Mutating a nanobody against a Thiothrix Xcc1710-like protein

The target was an Xcc1710-like domain-containing protein from Thiothrix.

Target sequence: MQFSEDQPQAAYLIQAYDSGWVQIQNQRLTRPFIVSGQTLISDWVTTSFEELQTEHLQALFALKPEVILIGCGDSPSLPTPAIYRALVEHGIGFELMTTDAACRTYTILLAEGRSVAAALFP

Starting nanobody, numbered sequentially rather than by an antibody scheme: DVQLVESGGGLVQPGGSLRLSCAASESSIRHYWMAWYRQGPGEQRELVAVIFSDGYTKYADSVKGRFTISRDNAKNMVYLLMSNLRPEDTAVYYCNRYGGEPWGQGTQVTVSS

The two are predicted to dock like this:
């Protein structure tokens, strides 16, 4: 079978997940990353979610998404007050959840044509 | 890498049912998100259903309530149970990893009286 340019191919699709890694376009990412339909930042930060600093959010904000998702790892976790405040003050709707839920939500929103950016801690 | 073969298509009357199978080999599908797609005559390939590695599912609106995607990781299989079939469901059906390539031969489903 021959594919044409008419075949649907979204930009950056999540394909697989397990604790410790997320697969995007045949690449398994084990470090924190940012993804949107048009952009993948695979070397975003080296910190844990709990050590995230507000300046790290600038790469996420620069994507100007309609919705921000943050996947905080295997278990629910609260952001530091500074991170929470920065997200609220930026004014874009955001959701924090486990990374597996964020991967699914990203995929659903992207398929619905929404402008979504996700910051994910594998 | 994972090799996928679709089967179970055929000719069926409107209102009928079919069960498509997707046999995976060479590698386990356990962690992959798996999906069924279809392509009607002269149409673009469209997503029909996806099943995530944790078992959560999502369906295209056109098939919601009529189709059920499932997986059996132990047998390395993905299934699509199609019920209450309509002529507009006529297409070649493809199984793949979500967002994956290449595409197999697919299995033809034809719904006509």
């Amino acid at each position: 079978m021959q594919f044409s340019e008419d075949q649907p191919q979204a930009a950056y699709l999540i394909q697989a997940y397990d604790s410790g890694w997320v697969q995007i376009q045949n690449q398994r990412l084990t470090r924190p990353f940012i993804v949107s339909g048009q952009t993948l930042i695979s070397d975003w930060v080296t910190t844990s979610f709990e050590e995230l600093q507000t300046e790290h959010l600038q790469a996420l904000f620069a994507l100007k998404p309609e919705v921000i998702l943050i996947g905080c790892g295997d278990s629910p976790s609260l952001p530091t007050p500074a991170i929470y405040r920065a997200l609220v003050e930026h004014g874009i709707g955001f959701e924090l959840m486990t990374t597996d839920a964020a991967c699914r939500t990203y995929t659903i929103l992207l398929a619905e044509g929404r402008s979504v950016a996700a910051a994910l801690f594998p | 890498d994972v090799q996928l073969v679709e089967s179970g298509g055929g000719l069926v009357q409107p209102g009928g049912s079919l069960r498509l199978s997707c046999a995976a080999s060479e590698s386990s599908i356990r962690h992959y998100w798996m999906a069924w797609y279809r392509q009607g005559p002269g149409e673009q390939r469209e997503l029909v259903a996806v099943i995530f590695s944790d078992g959560y599912t999502k369906y295209a609106d056109s098939v919601k309530g009529r189709f059920t995607i499932s997986r059996d990781n132990a047998k390395n299989m993905v299934y699509l149970l199609m019920s209450n079939l309509r002529p507009e469901d006529t297409a070649v059906y493809y199984c793949n990893r979500y967002g994956g390539e290449p595409w197999g031969q697919g299995t033809q489903v034809t719904v006509s009286s």

All structures and binding changes described here were computed predictions, not laboratory measurements.

The first variant changed binder tyrosine 56 to glutamate in CDR2, where the ring had rested against target Arg104. Predicted binding was greatly reduced, and the starting design remained the parent. No reliable complex emerged, but the result suggested that an opposite charge was a poor substitute for a ring beside this arginine.

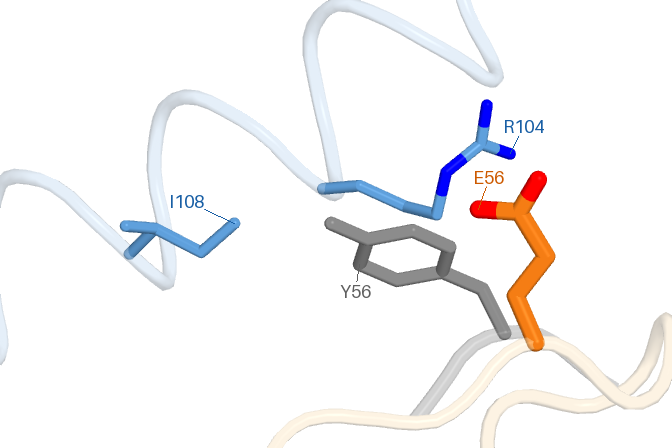
Tyrosine 56 to glutamate, with the old side chain gray, the new one orange, and target Arg104 and Ile108 blue. Here and below, any dashes link polar atoms that lie close in one sampled model; some don't hold up in repeat predictions, and the text doesn't count them.

In CDR1, histidine 31 to phenylalanine replaced a residue that hydrogen-bonded to target Asp18, touched Trp21 and paired backbones with Tyr17. The modelled interface deteriorated. The binder's placement became uncertain, possibly because this site favored a polar ring.

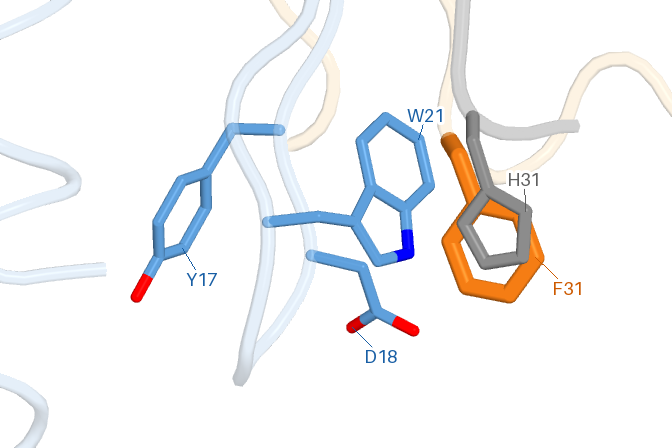
Histidine 31 to phenylalanine, with target Tyr17, Asp18 and Trp21.

Glycine 99 to phenylalanine altered a CDR3 residue whose backbone hydrogen-bonded to target Gln15. This was expected to hurt badly. No dependable pose was found; the loop may have needed glycine's small size or flexibility.

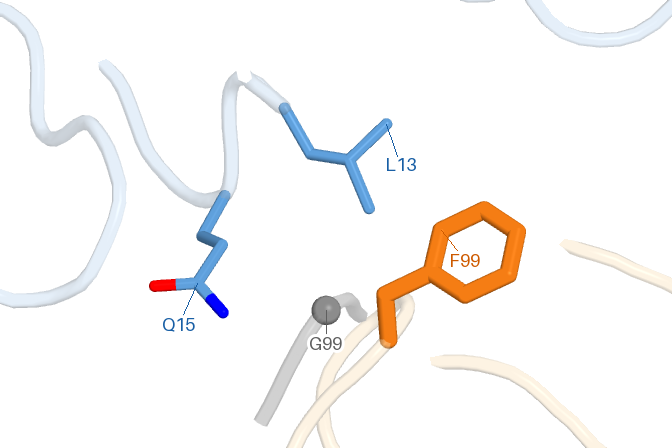
Glycine 99 to phenylalanine, near target Leu13 and Gln15.

Tyrosine 32 to isoleucine and tryptophan 33 to tyrosine came together in CDR1. Tyr32 had touched target Ala16, while Trp33 paired backbones with target Gln15 and reached Ile14, Cys103, Arg104 and Thr107. Predicted binding was greatly improved, and this variant became the parent. Ile32 only grazed the target. Tyr33 kept the backbone bond and lay along target Ile14 through Tyr17, while binder Phe52 gained contact with target Ile108. The smaller ring may have let the binder settle better, although neither mutation was tested alone.

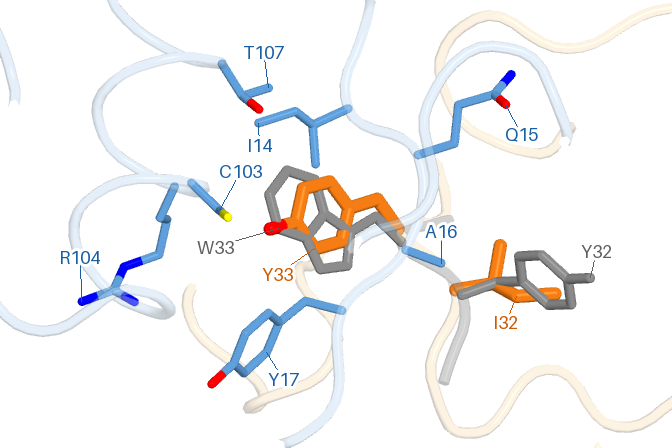
Tyrosine 32 to isoleucine and tryptophan 33 to tyrosine, with target Ile14 through Tyr17, Cys103, Arg104 and Thr107.

The next variant combined phenylalanine 52 to leucine in CDR2 with tyrosine 98 to lysine in CDR3. Phe52 had covered Arg104, Thr107 and Ile108 on the target helix, and Tyr98 had met target Leu13 and Thr107. The modelled interface deteriorated sharply. With no trustworthy pose, lost aromatic packing was a plausible but unconfirmed cause.

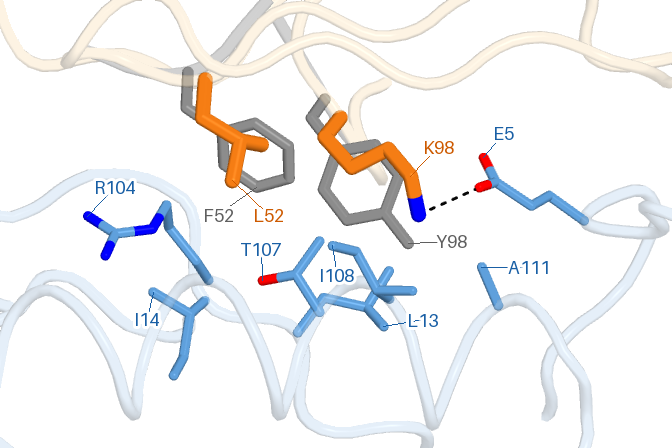
Phenylalanine 52 to leucine and tyrosine 98 to lysine, with target residues including Leu13, Arg104, Thr107 and Ile108.

Tyrosine 33 to tryptophan, a reversal beside the target strand, was paired with tyrosine 59 to alanine, which removed a CDR2 ring that brushed target Phe3. Predicted binding was reduced. Ala59 made no lasting contact. Trp33 reached target Cys103 and Thr107, and binder Ser53 bonded to the backbone of target Tyr17, but Phe52 lost target Ile108. This fitted the idea that tryptophan disturbed neighboring packing, though Ala59 could also have contributed.

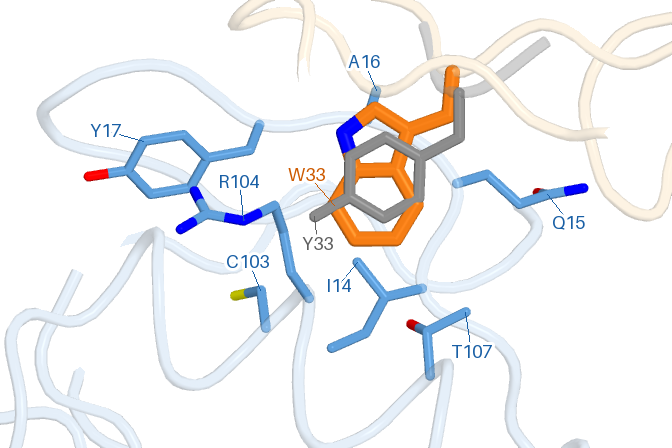
Tyrosine 33 to tryptophan, with target Ile14 through Tyr17, Cys103, Arg104 and Thr107.

Isoleucine 32 to tyrosine was then combined with tyrosine 56 to phenylalanine. Ile32 had skimmed target Gln15 and Ala16, and Tyr56 had leaned on Arg104. The pair was expected to help and was carried into the new parent. Tyr32 packed against target Ala16 as Tyr33 released it, and Phe56 reached both Arg104 and Ile108. Better nonpolar packing at either site could have explained the gain.

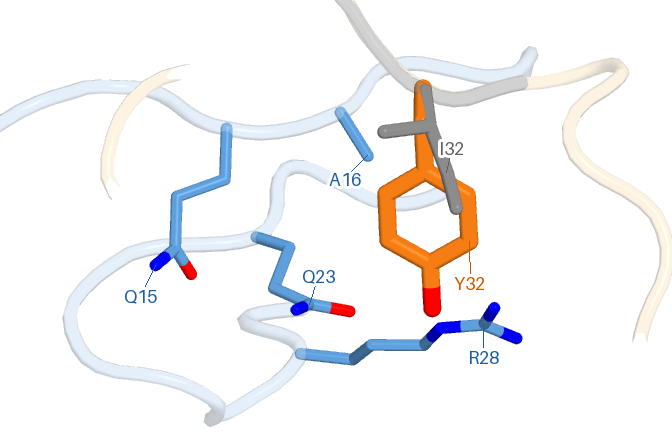
Isoleucine 32 to tyrosine, with target Gln15, Ala16, Gln23 and Arg28.

Phenylalanine 56 to asparagine replaced the ring lying against target Arg104 and Ile108. The modelled interface deteriorated. Asn56 still met the arginine but missed the isoleucine, suggesting that a short polar side chain covered this part of the helix less well.

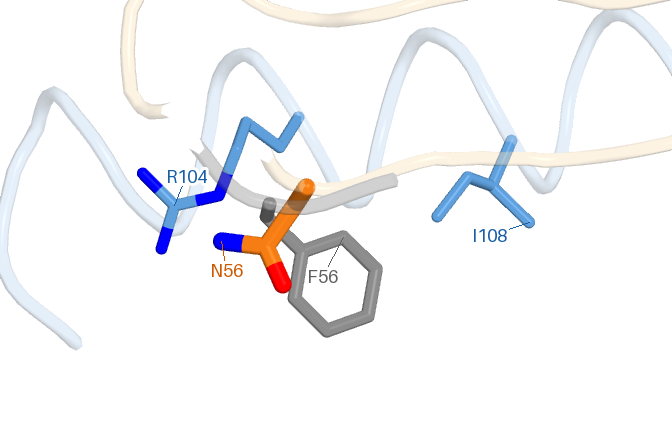
Phenylalanine 56 to asparagine, beside target Arg104 and Ile108.

Tyrosine 98 to serine shortened the side chain touching target Leu13 and Thr107. Predicted binding fell steeply. The binder shifted, and Ser98 hydrogen-bonded to the backbone of target Gln15, while binder Tyr33 lost its packing against that residue and Gly99 lost its bond to it. Bulk at position 98 probably helped to hold the orientation.

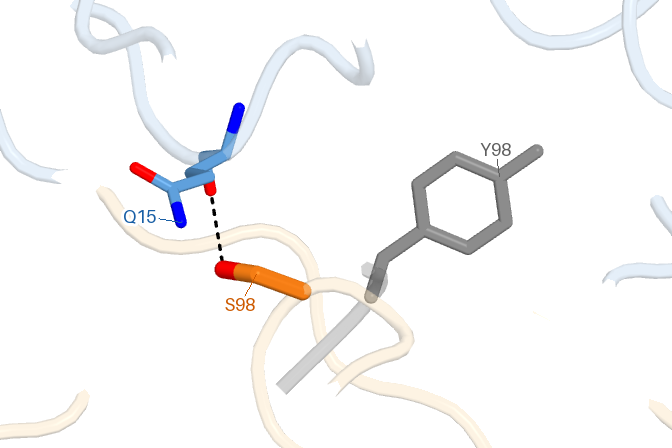
Tyrosine 98 to serine near target Gln15, with the old binder overlaid on the new pose.

Aspartate 54 to asparagine in CDR2 accompanied tyrosine 98 to phenylalanine. Asp54 had formed a salt bridge with target Arg104 while sitting near the like charge of Asp100, and Tyr98 had contacted Leu13 and Thr107. Together they were expected to hurt severely. Phe98 preserved the ring's contacts, whereas Asn54 touched Arg104 without a charge pair. The lost salt bridge seemed the likelier cause, but was not isolated.

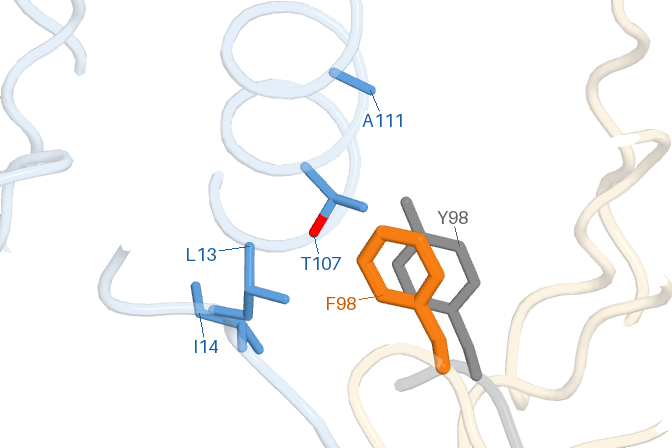
Tyrosine 98 to phenylalanine, with target Leu13, Ile14, Thr107 and Ala111.

Histidine 31 to phenylalanine, beside target Asp18 and Trp21, was next joined by phenylalanine 52 to leucine, over Arg104, Thr107 and Ile108. The modelled interface deteriorated greatly. Phe31 retained the backbone pairing but lost the hydrogen bond to Asp18, and Leu52 reached only Arg104. Reduced helix coverage may have compounded the cost seen earlier at position 31.

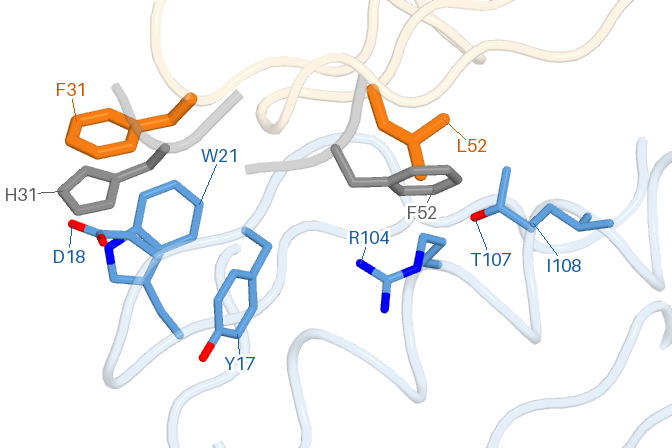
Histidine 31 to phenylalanine and phenylalanine 52 to leucine, with target Tyr17, Asp18, Trp21, Arg104, Thr107 and Ile108.

Tyrosine 32 to histidine and phenylalanine 52 to valine changed the rings on target Ala16 and the helix, respectively. Predicted binding was much reduced. The binder could not be placed reliably; valine was perhaps too short to span the helix surface.

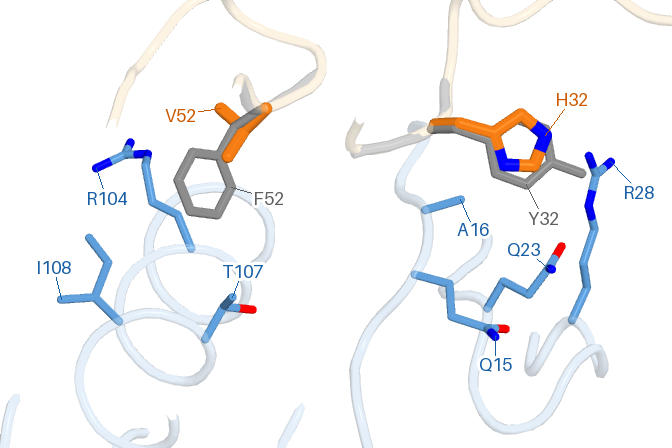
Tyrosine 32 to histidine and phenylalanine 52 to valine, overlaid on the parent's pose, with target residues including Ala16, Arg104, Thr107 and Ile108.

At the same contacts, another variant changed tyrosine 32 to glutamate and phenylalanine 52 to glutamine. A large loss of binding was predicted. No convincing pose resulted, and the polar replacements presumably suited one or both packing sites poorly.

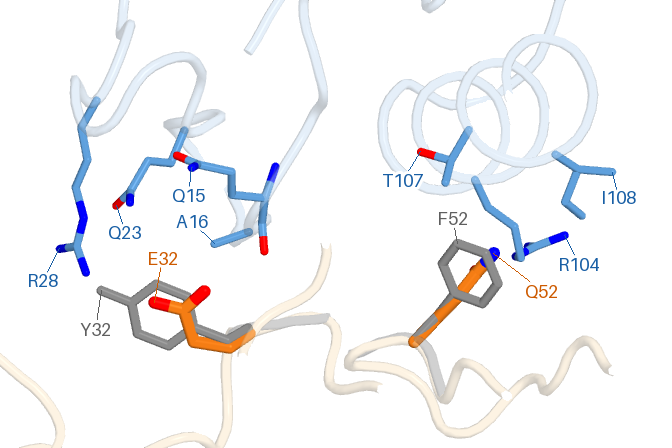
Tyrosine 32 to glutamate and phenylalanine 52 to glutamine, overlaid on the parent's pose, with target residues including Ala16, Arg104, Thr107 and Ile108.

Tyrosine 33 to glutamate came with serine 53 to asparagine. In this parent, Tyr33 touched target Ile14, Gln15 and Thr107, while Ser53 in CDR2 just reached Tyr17. The mutations were expected to hurt greatly. The complex was too uncertain to interpret, though burying a charge in place of the ring was a possible cause.

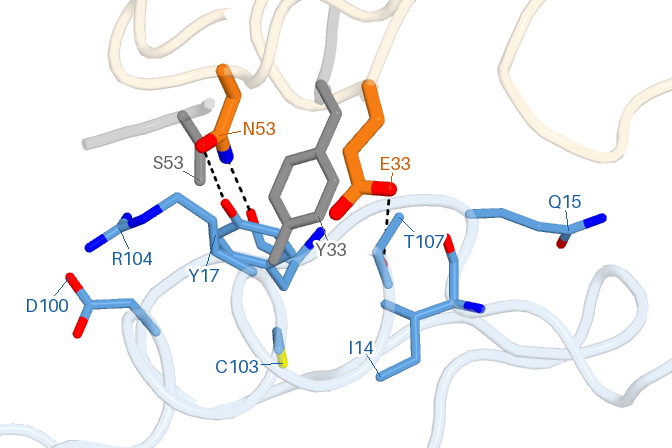
Tyrosine 33 to glutamate and serine 53 to asparagine, with target residues including Ile14, Gln15, Tyr17 and Thr107.

Lysine 58 to tyrosine replaced a CDR2 residue that touched target Ile108 and formed a salt bridge with Glu112. The modelled interface improved, making this the parent. Tyr58 lay across target Ile108, Ala111 and Glu112. Elsewhere, Tyr33 gained packing with target Tyr17 and Asp54 with Arg104, while Gly99 lost its bond to Gln15. Broader helix coverage apparently outweighed the charge pair.

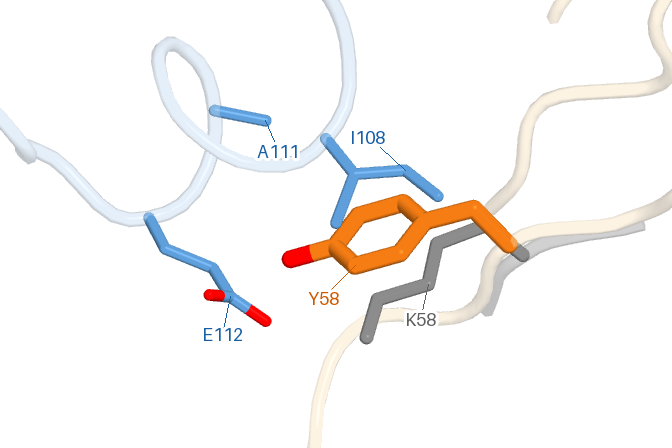
Lysine 58 to tyrosine, with target Ile108, Ala111 and Glu112.

Tyrosine 98 to leucine exchanged the ring on target Leu13 and Thr107 for a branched side chain. Predicted binding was essentially unchanged, so the parent kept tyrosine. Leu98 made only glancing contacts with target Ile14, Gln15 and Thr107, and Gly99 regained its backbone bond. Set against serine, this suggested that nonpolar bulk could suffice without a ring.

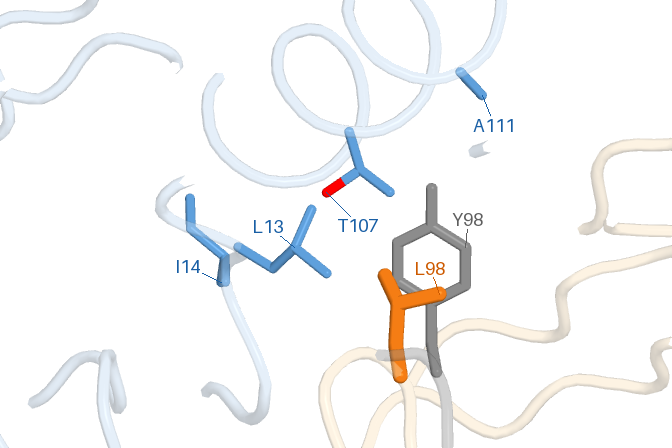
Tyrosine 98 to leucine, with target Leu13, Ile14, Thr107 and Ala111.

Histidine 31 to leucine was paired with tyrosine 58 to threonine. His31 had rested on target Asp18 and Trp21, and Tyr58 on Ile108, Ala111 and Glu112. The modelled interface deteriorated. Leu31 kept the histidine's contacts, but Thr58 reached only Ile108, and Tyr33 lost target Tyr17. The smaller footprint offered a likely reason, without excluding a cost at position 31.

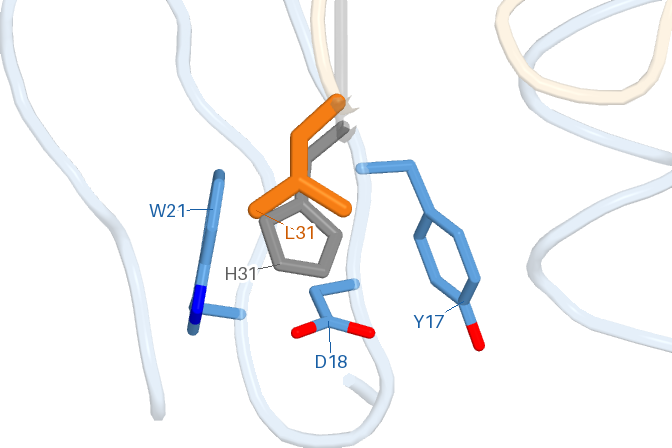
Histidine 31 to leucine, with target Tyr17, Asp18 and Trp21.

Arginine 30 to lysine altered a CDR1 residue with no persistent target contact. Predicted binding stayed about the same, and the parent was retained. Lys30 also stayed clear of the target, which probably explained the indifference.

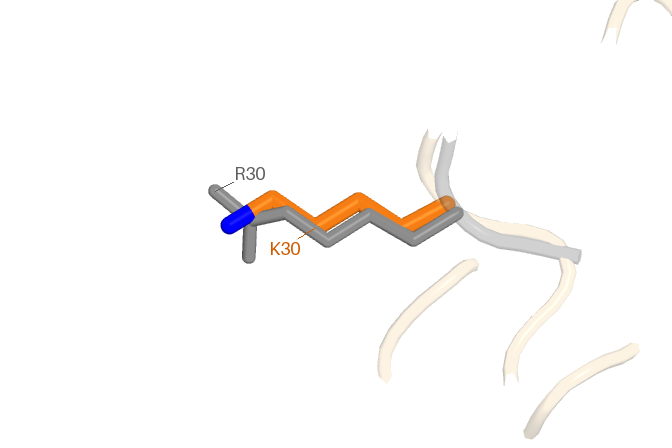
Arginine 30 to lysine, with no target residue near enough to draw.

Phenylalanine 56 to serine and tyrosine 58 to lysine replaced the ring on target Arg104 and the ring across Ile108, Ala111 and Glu112. This combination was expected to hurt. Ser56 scarcely reached Arg104, while Lys58 restored the salt bridge to Glu112 but missed Ala111. Hydrogen bonds from binder His31 and Gly99 also returned, yet these polar gains apparently could not repay the lost packing.

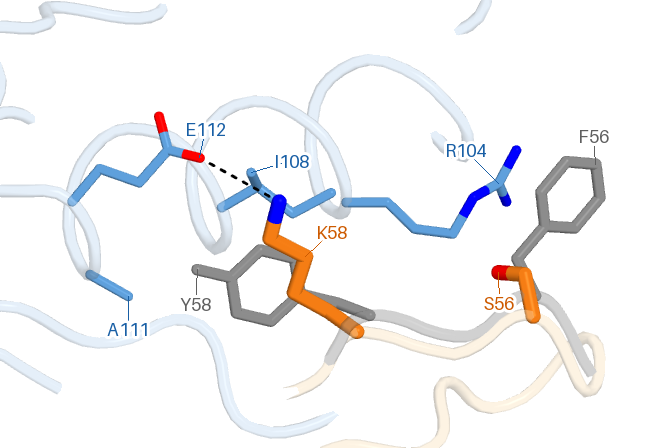
Phenylalanine 56 to serine and tyrosine 58 to lysine, with target Arg104, Ile108, Ala111 and Glu112.

The best design overall carried tryptophan 33 to tyrosine, tyrosine 56 to phenylalanine and lysine 58 to tyrosine. Its interface was confidently modelled, and its predicted binding was greatly improved over the start.

Best sequence: DVQLVESGGGLVQPGGSLRLSCAASESSIRHYYMAWYRQGPGEQRELVAVIFSDGFTYYADSVKGRFTISRDNAKNMVYLLMSNLRPEDTAVYYCNRYGGEPWGQGTQVTVSS

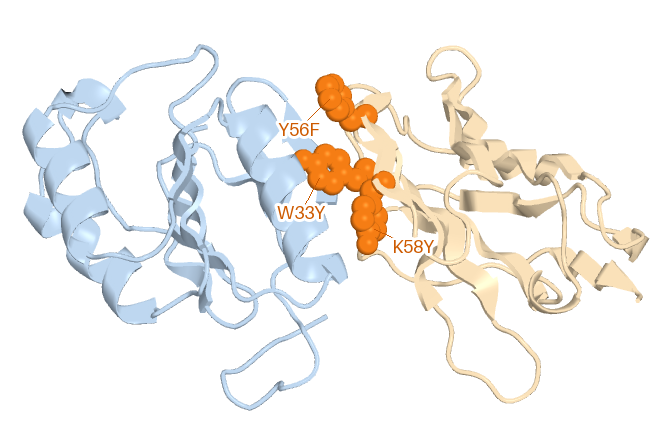
The whole final complex, with the target pale blue, the binder pale orange and side chains that differ from the start as orange spheres.

The predictions favored a binder that held both the target strand and the nearby helix. On the strand, binder His31 and Tyr33 paired backbones with target Tyr17 and Gln15, while Tyr32 covered Ala16. Histidine was preferred to phenylalanine at 31, and paired mutations pointed to tyrosine over tryptophan or glutamate at 33. On the helix, the favored binder laid aromatic Phe52, Phe56 and Tyr58 over target Arg104, Thr107, Ile108, Ala111 and Glu112, with acidic Asp54 pairing with Arg104. The evidence for positions 52 and 54 came only from combined mutations. In CDR3, the predictions accepted tyrosine or leucine at 98 and preferred glycine to phenylalanine at 99. They argued against shrinking position 98 to serine, replacing the helix-facing rings with smaller or charged side chains, and giving up broad packing merely to gain a hydrogen bond or salt bridge.